The target is the septum site-determining protein MinC from Amedibacterium intestinale.

Target sequence: MVQLKIKGINGKFHVYMTSSYFEEELNELSTRLKIFTSQQEKMFSAFFHLENAAQKQIQTLFSFCREHEILIEGIDLGNCRNSKTLDIREETLLNGQSYILNEDTLLLGNIEPQAYVCCKGSLYVLGCVEGNIDLYYEDNILCASALCANVRICDSKFQNMTFFSPVKVYYEEVQLKTKSYKEEKLWVSLSQ

Starting minibinder sequence: MSKEFKEFFKKRKVSPKEEKIMEEAMEFILEELLEMLKKKRGASPEELKEREKKLKSLFEKSAPKGLEEMKKRFPERFKKS

Predicted complex (target, then binder):
């Protein structure tokens, strides 16, 4: 049974679609548009929220909306972390440069003090992380061999976060938390 | 790959402590990567073992470069207390 979700939020329609039932949901939308059009003399307009949609499905939505004269007020693709592969980079991210990483990334190199890095996935650095690190989603993590950086994950930020040993930085309860290399060794390293 | 790792250590006269620091970093990062692959991708134990071998090889190739930079940027980790 297909259940197309349409919500009215602040006087605007929000349509939620899934990749799994995409075609069935479009058919249901077509049926509901006939009812809407018969009761209203306005164009149907909506924000579309697409969960895990494939590129072909996004193109299908655009074609569908054009055919049925639907005004697309916006499209929310949801989570950009649908990467199928781990991006592996063998380089150092340099002072004065800005980097945008769109996938979970393994960096085999370092991040310099005046670099700016925005990542829409988790960032794993086998090397020294300095500079400015901005992870987009709350389920993103930063792992580094050593860290001395300004770190943001989602809406939480910590300036000059410093660890001389391997560390994971993650978001929880609207704040940044850390977990360092294994319990006993970590306590000894921190006390030194 | 492994050859490059050994050649770096010989050329740089890497101490046992420096080698341990590199091994700790590789182990920590590898563990987090394998956890992500398991949770995010639903990887089977066989897939995790295969990916672990590949990642270890990449890490061993890259570790010499990371050590040089770590000694430069974070000398406190290499001091004897």

All structures and binding effects described here are computed predictions, not experimental measurements.

The F28W/E32I/F74Y variant, modelled in complex with the target, is seemingly a far weaker binder than its parent, the starting design. In the parent, Phe28 rests on target Pro166, Val167, Lys168 and Tyr181, Glu32 forms a salt bridge with target Lys168, and Phe74 lies on a patch including target Cys128 and Phe164. The variant cannot be placed reliably, and no single substitution can be blamed.

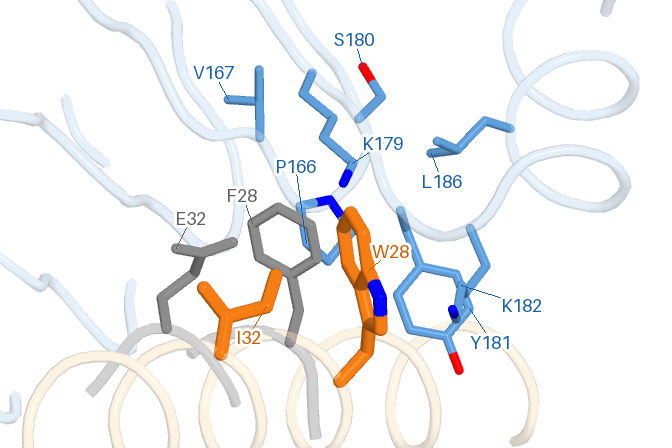
F28W and E32I laid onto the parent's pose, with old side chains gray, new ones orange and target residues, including Pro166 and Tyr181, blue. Each close-up shows one of several predicted models, with close polar atoms joined by dashes; a bond that most other predictions lack is treated as absent in the text.

In the A25H/K40R/R73M variant, predicted recognition of the target is far poorer than in the parent. The parent's Ala25 touches target Ser145, while its Lys40 pairs with target Asp104 and its Arg73 with target Glu112 and Glu130. Methionine cannot form salt bridges, which may contribute, but the variant has no dependable pose to inspect.

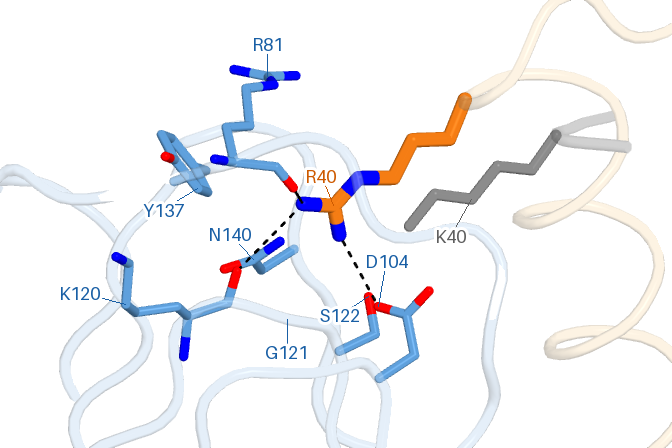
K40R, with target Arg81 and Asp104.

Introducing E24Q/L33M/R73D is predicted to lower binding sharply. The parent's Glu24 lies against target Tyr181, and its Leu33 against target Leu86, Leu106 and Tyr124. Binder Asp73 might be repelled by the target glutamates that arginine pairs with, although the binding mode is uncertain and the three effects cannot be separated.

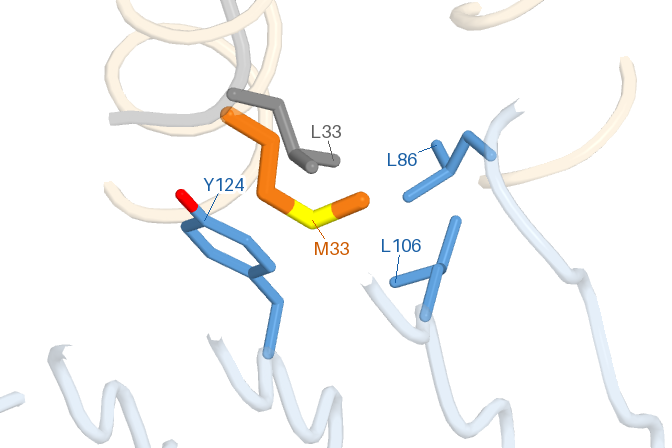
L33M laid onto the parent's pose, with target Leu86, Leu106 and Tyr124.

The M22W variant, modelled with the target, seems no different as a binder. Met22, in binder helix 2, has no steady contact, whereas tryptophan reaches target Leu126. Binder Ile29 also gains contact with that leucine while Met26 loses it, so the packing may simply be redistributed. The parent is kept.

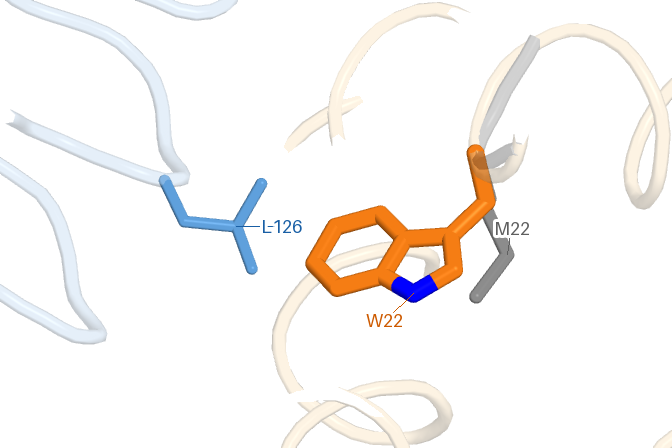
M22W, with target Leu126.

In the G66L variant, predicted recognition is improved over the parent. Gly66, in binder helix 3, makes no steady contact, but leucine settles against target Leu108, Gly109 and Leu126. It probably covers hydrophobic surface that glycine leaves open, and may also steady the helix. This variant becomes the parent.

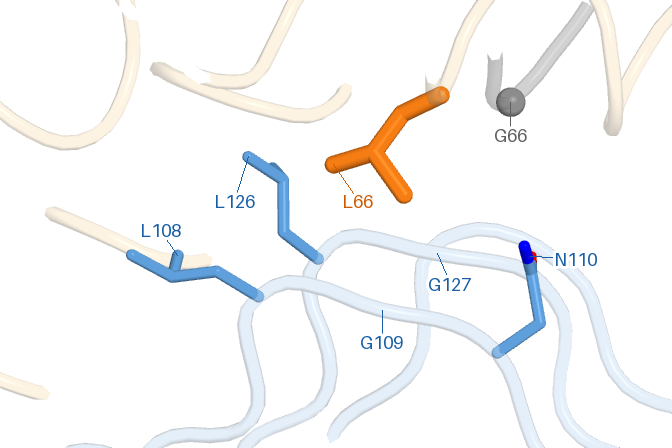
G66L, with target Leu108, Gly109 and Leu126.

Introducing E24D/L37I/R51T is expected to leave binding about the same. Binder Asp24 stays against target Tyr181 and adds a hydrogen bond to it, while Thr51 gives up arginine's hydrogen bond to target Thr85. Binder position 37 only grazes the target either way. Gain and loss may cancel, and none of the three is retained.

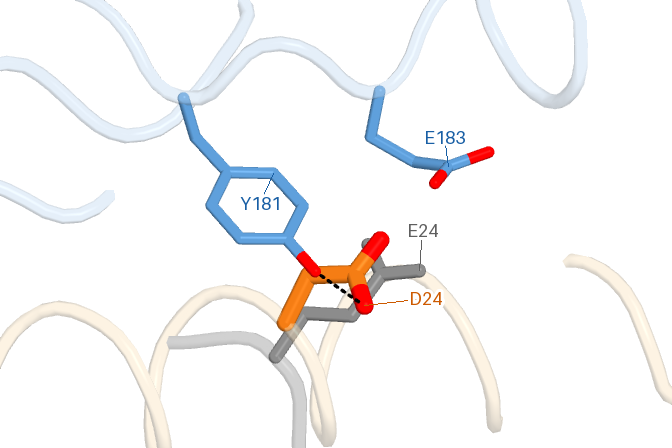
E24D, with target Tyr181 and Glu183.

The K39L/K61R/L66W variant, modelled in the complex, appears to be a weaker binder. Its Arg61 gains a salt bridge to target Glu90, and position 39 still has no steady partner. Binder Trp66 touches target Leu126 and Gly127 but loses Leu108 and Gly109. A poor fit of the bulky ring is plausible, though it is not tested alone.

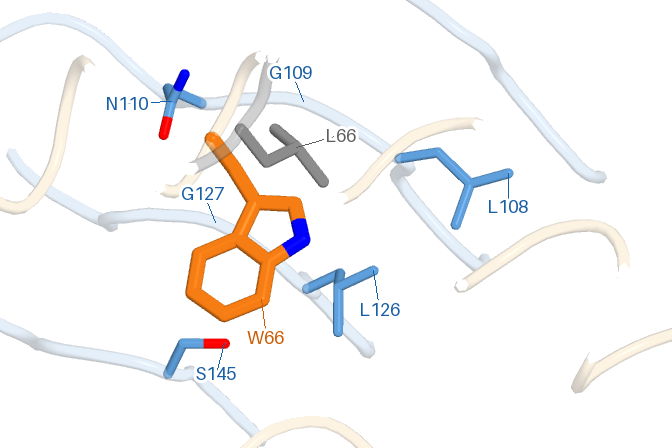
L66W, with target Leu108, Gly109, Leu126 and Gly127.

In the F74M variant, predicted recognition roughly equals that of the parent, which is kept. From the binder loop after helix 3, methionine preserves the contacts with target Cys128, Glu130, Ala146, Leu147 and Cys148, losing Phe164. This patch apparently accepts a flexible hydrophobic side chain in place of a ring.

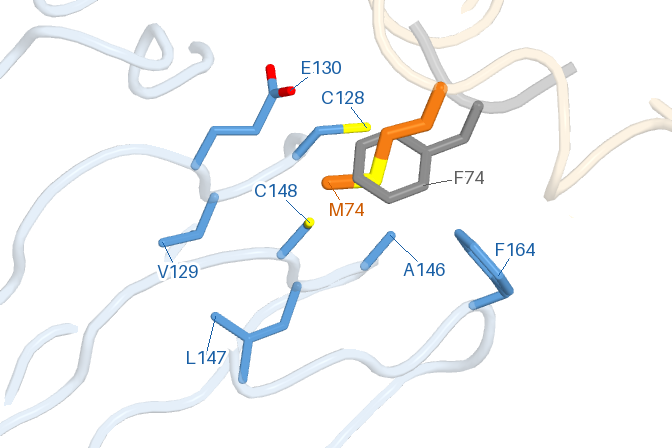
F74M, with target Cys128, Ala146, Cys148 and Phe164.

Introducing E32D is predicted to lower binding. In binder helix 2, aspartate keeps the salt bridge to target Lys168 and the contact with Cys143, but no longer reaches Tyr124. Since the charge is unchanged, glutamate's extra length, and perhaps its greater preference for helices, seems to matter.

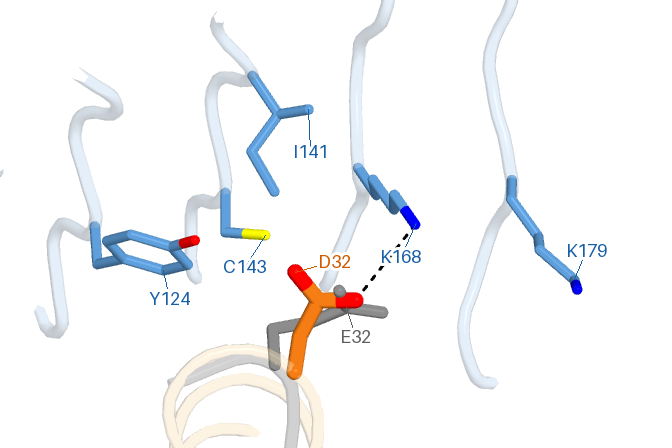
E32D, with target Tyr124, Cys143 and Lys168.

The F28N variant, modelled with the target, is seemingly a much weaker binder. Phe28, in binder helix 2, spans target Pro166, Val167, Lys168 and Tyr181, whereas the small, polar asparagine retains only Tyr181. As a lone substitution, this suggests that the ring's broad nonpolar packing anchors the interface.

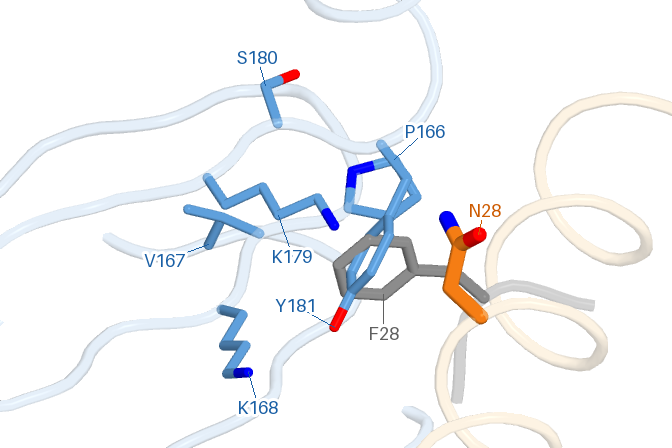
F28N, with target Pro166, Val167, Lys168 and Tyr181.

In the E32W/L33Y/L66K variant, computed recognition is far poorer than in the parent. Binder Trp32 cannot keep the salt bridge to target Lys168, Tyr33 loses target Leu106, and Lys66 brings a charge beside target Leu108 and Leu126, though it hydrogen bonds to their backbone. The binder shifts, and its Phe59 comes away from target Leu106 and Leu108. Any of the substitutions could contribute.

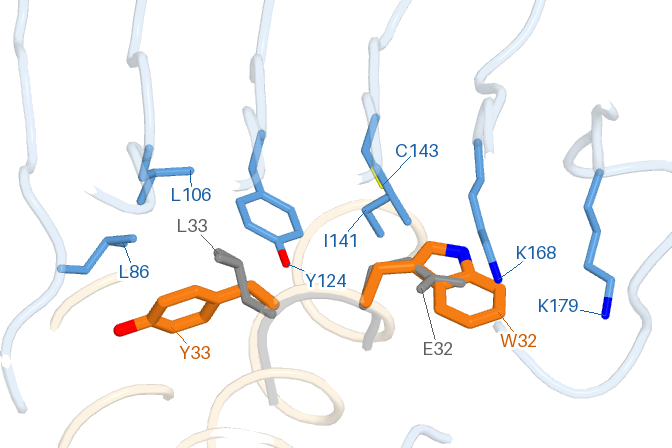
E32W and L33Y, with target Leu86, Leu106, Tyr124 and Lys168.

Introducing M70Q is expected to leave binding intact. In binder helix 3, glutamine touches target Cys128 as methionine does and adds a hydrogen bond to target Ser145. That bond may only repay the cost of stripping water from the amide. The substitution is not carried forward.

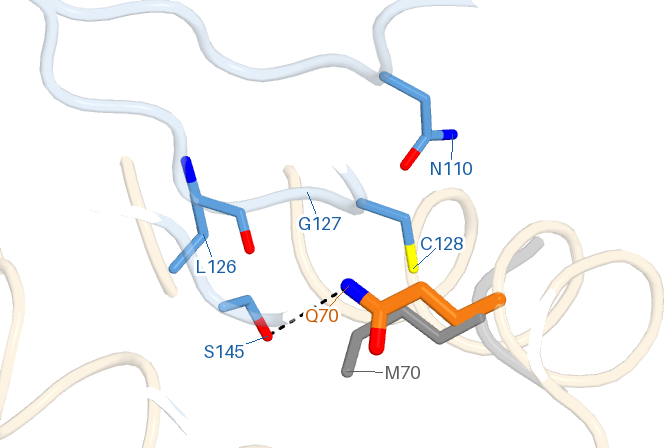
M70Q, with target Cys128 and Ser145.

The R41I variant, as modelled, binds about as well as the parent, which stays. Arg41, in binder helix 2, hydrogen bonds to the backbone of target Thr85 and pairs with target Asp104, while isoleucine just leans on target Lys84. Those polar contacts therefore look replaceable.

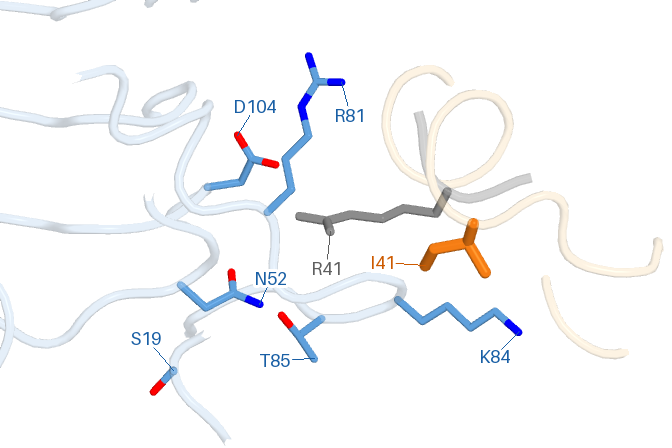
R41I, with target Lys84, Thr85 and Asp104.

In the F28K/E32L/L33M variant, predicted recognition is much poorer than in the parent. The binder gives up the Phe28 ring and the Glu32 charge, both of which meet target Lys168, and the leucine that lies against target Leu86, Leu106 and Tyr124. No reliable pose emerges, so the cause is uncertain, but the result agrees with the losses from F28N and E32D.

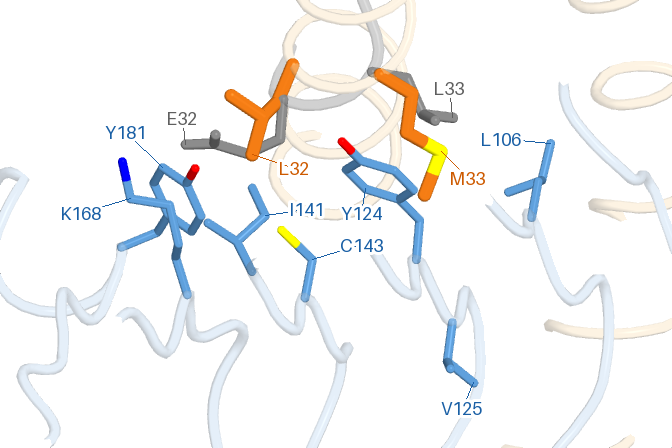
E32L and L33M, with target Leu106, Tyr124, Cys143 and Lys168.

Introducing S62H is predicted to raise binding. Ser62, in binder helix 3, only brushes target Leu108. Histidine lies against both Leu108 and Glu90 of the target and hydrogen bonds to the latter, and binder Leu58 now reaches Leu108 too. A polar ring seems suited to this border between hydrophobic and charged surface. S62H joins G66L in the parent.

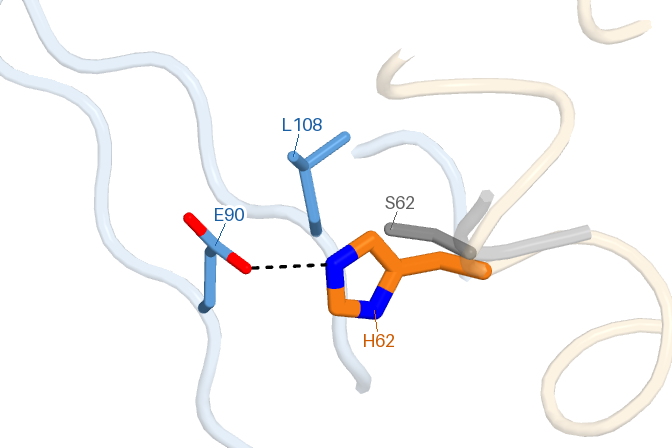
S62H, with target Glu90 and Leu108.

The A25N/R41Y/F74M variant, modelled with the target, is seemingly a stronger binder. Its Asn25 touches target Ser145 as alanine does. Binder Tyr41 stays against target Ser83 and hydrogen bonds to target Asp104, giving up arginine's salt bridge and backbone hydrogen bonds. Binder Met74 keeps most of its patch, losing target Leu147 and gaining Glu130. F74M alone makes little difference in an earlier parent, and the contacts do not clearly explain the gain. All three substitutions are carried forward.

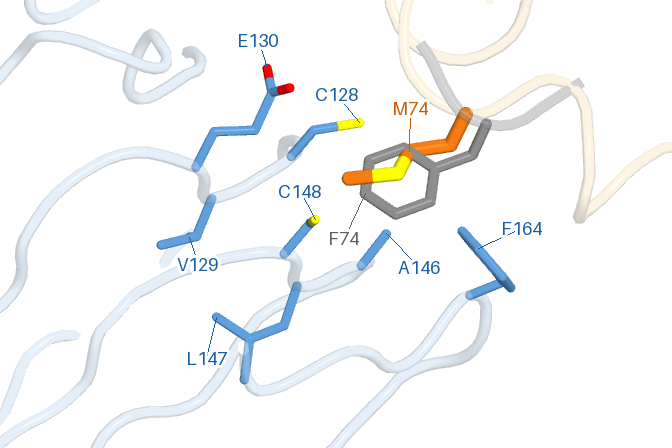
F74M, with target Cys128, Glu130, Cys148 and Phe164.

In the E27P variant, computed recognition is far poorer than in the parent. Binder Glu27 only skims target Tyr181, and proline has no steady contact. Proline lacks the backbone amide hydrogen that a helix needs, so it probably distorts binder helix 2 right beside Phe28. Consistent with that, binder Met22 and Met26 both lose target Leu126. The parent is kept.

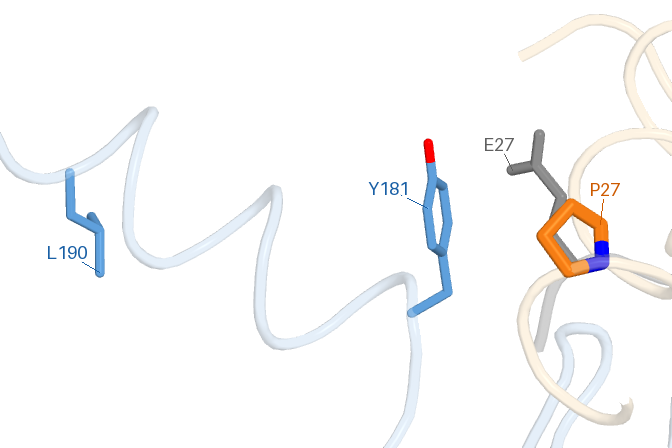
E27P, with target Tyr181 and Leu190.

The best design overall carries A25N, R41Y, S62H, G66L and F74M. It is predicted to bind far better than the starting design, with a confidently modelled interface.

Final minibinder sequence: MSKEFKEFFKKRKVSPKEEKIMEENMEFILEELLEMLKKKYGASPEELKEREKKLKSLFEKHAPKLLEEMKKRMPERFKKS

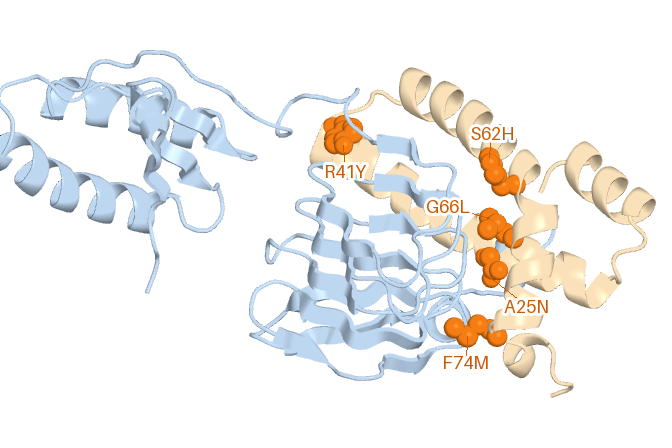
The final complex, with the target pale blue, the binder pale orange and the side chains that differ from the start as orange spheres.

On binder helix 2, the predictions favor phenylalanine at 28, spread over target Pro166, Val167, Lys168 and Tyr181, and glutamate at 32, long enough to reach target Tyr124 while pairing with Lys168. Binder Ile29, Leu33 and Phe59 pack the hydrophobic surface around target Leu106, Tyr124 and Leu126, though none is tested alone. On helix 3, the predictions favor a medium-sized aliphatic side chain at 66, against target Leu108 and Leu126, and histidine at 62, beside target Glu90. Binder position 74 takes phenylalanine or methionine, and positions 22, 41 and 70 also tolerate change.

The predictions argue against a small polar residue at binder position 28, a shorter acid at 32 and proline within helix 2. With less certainty, because these substitutions come only in combination, they also argue against a bulky or charged residue at 66 and against replacing binder Arg73, which pairs with target Glu112 and Glu130.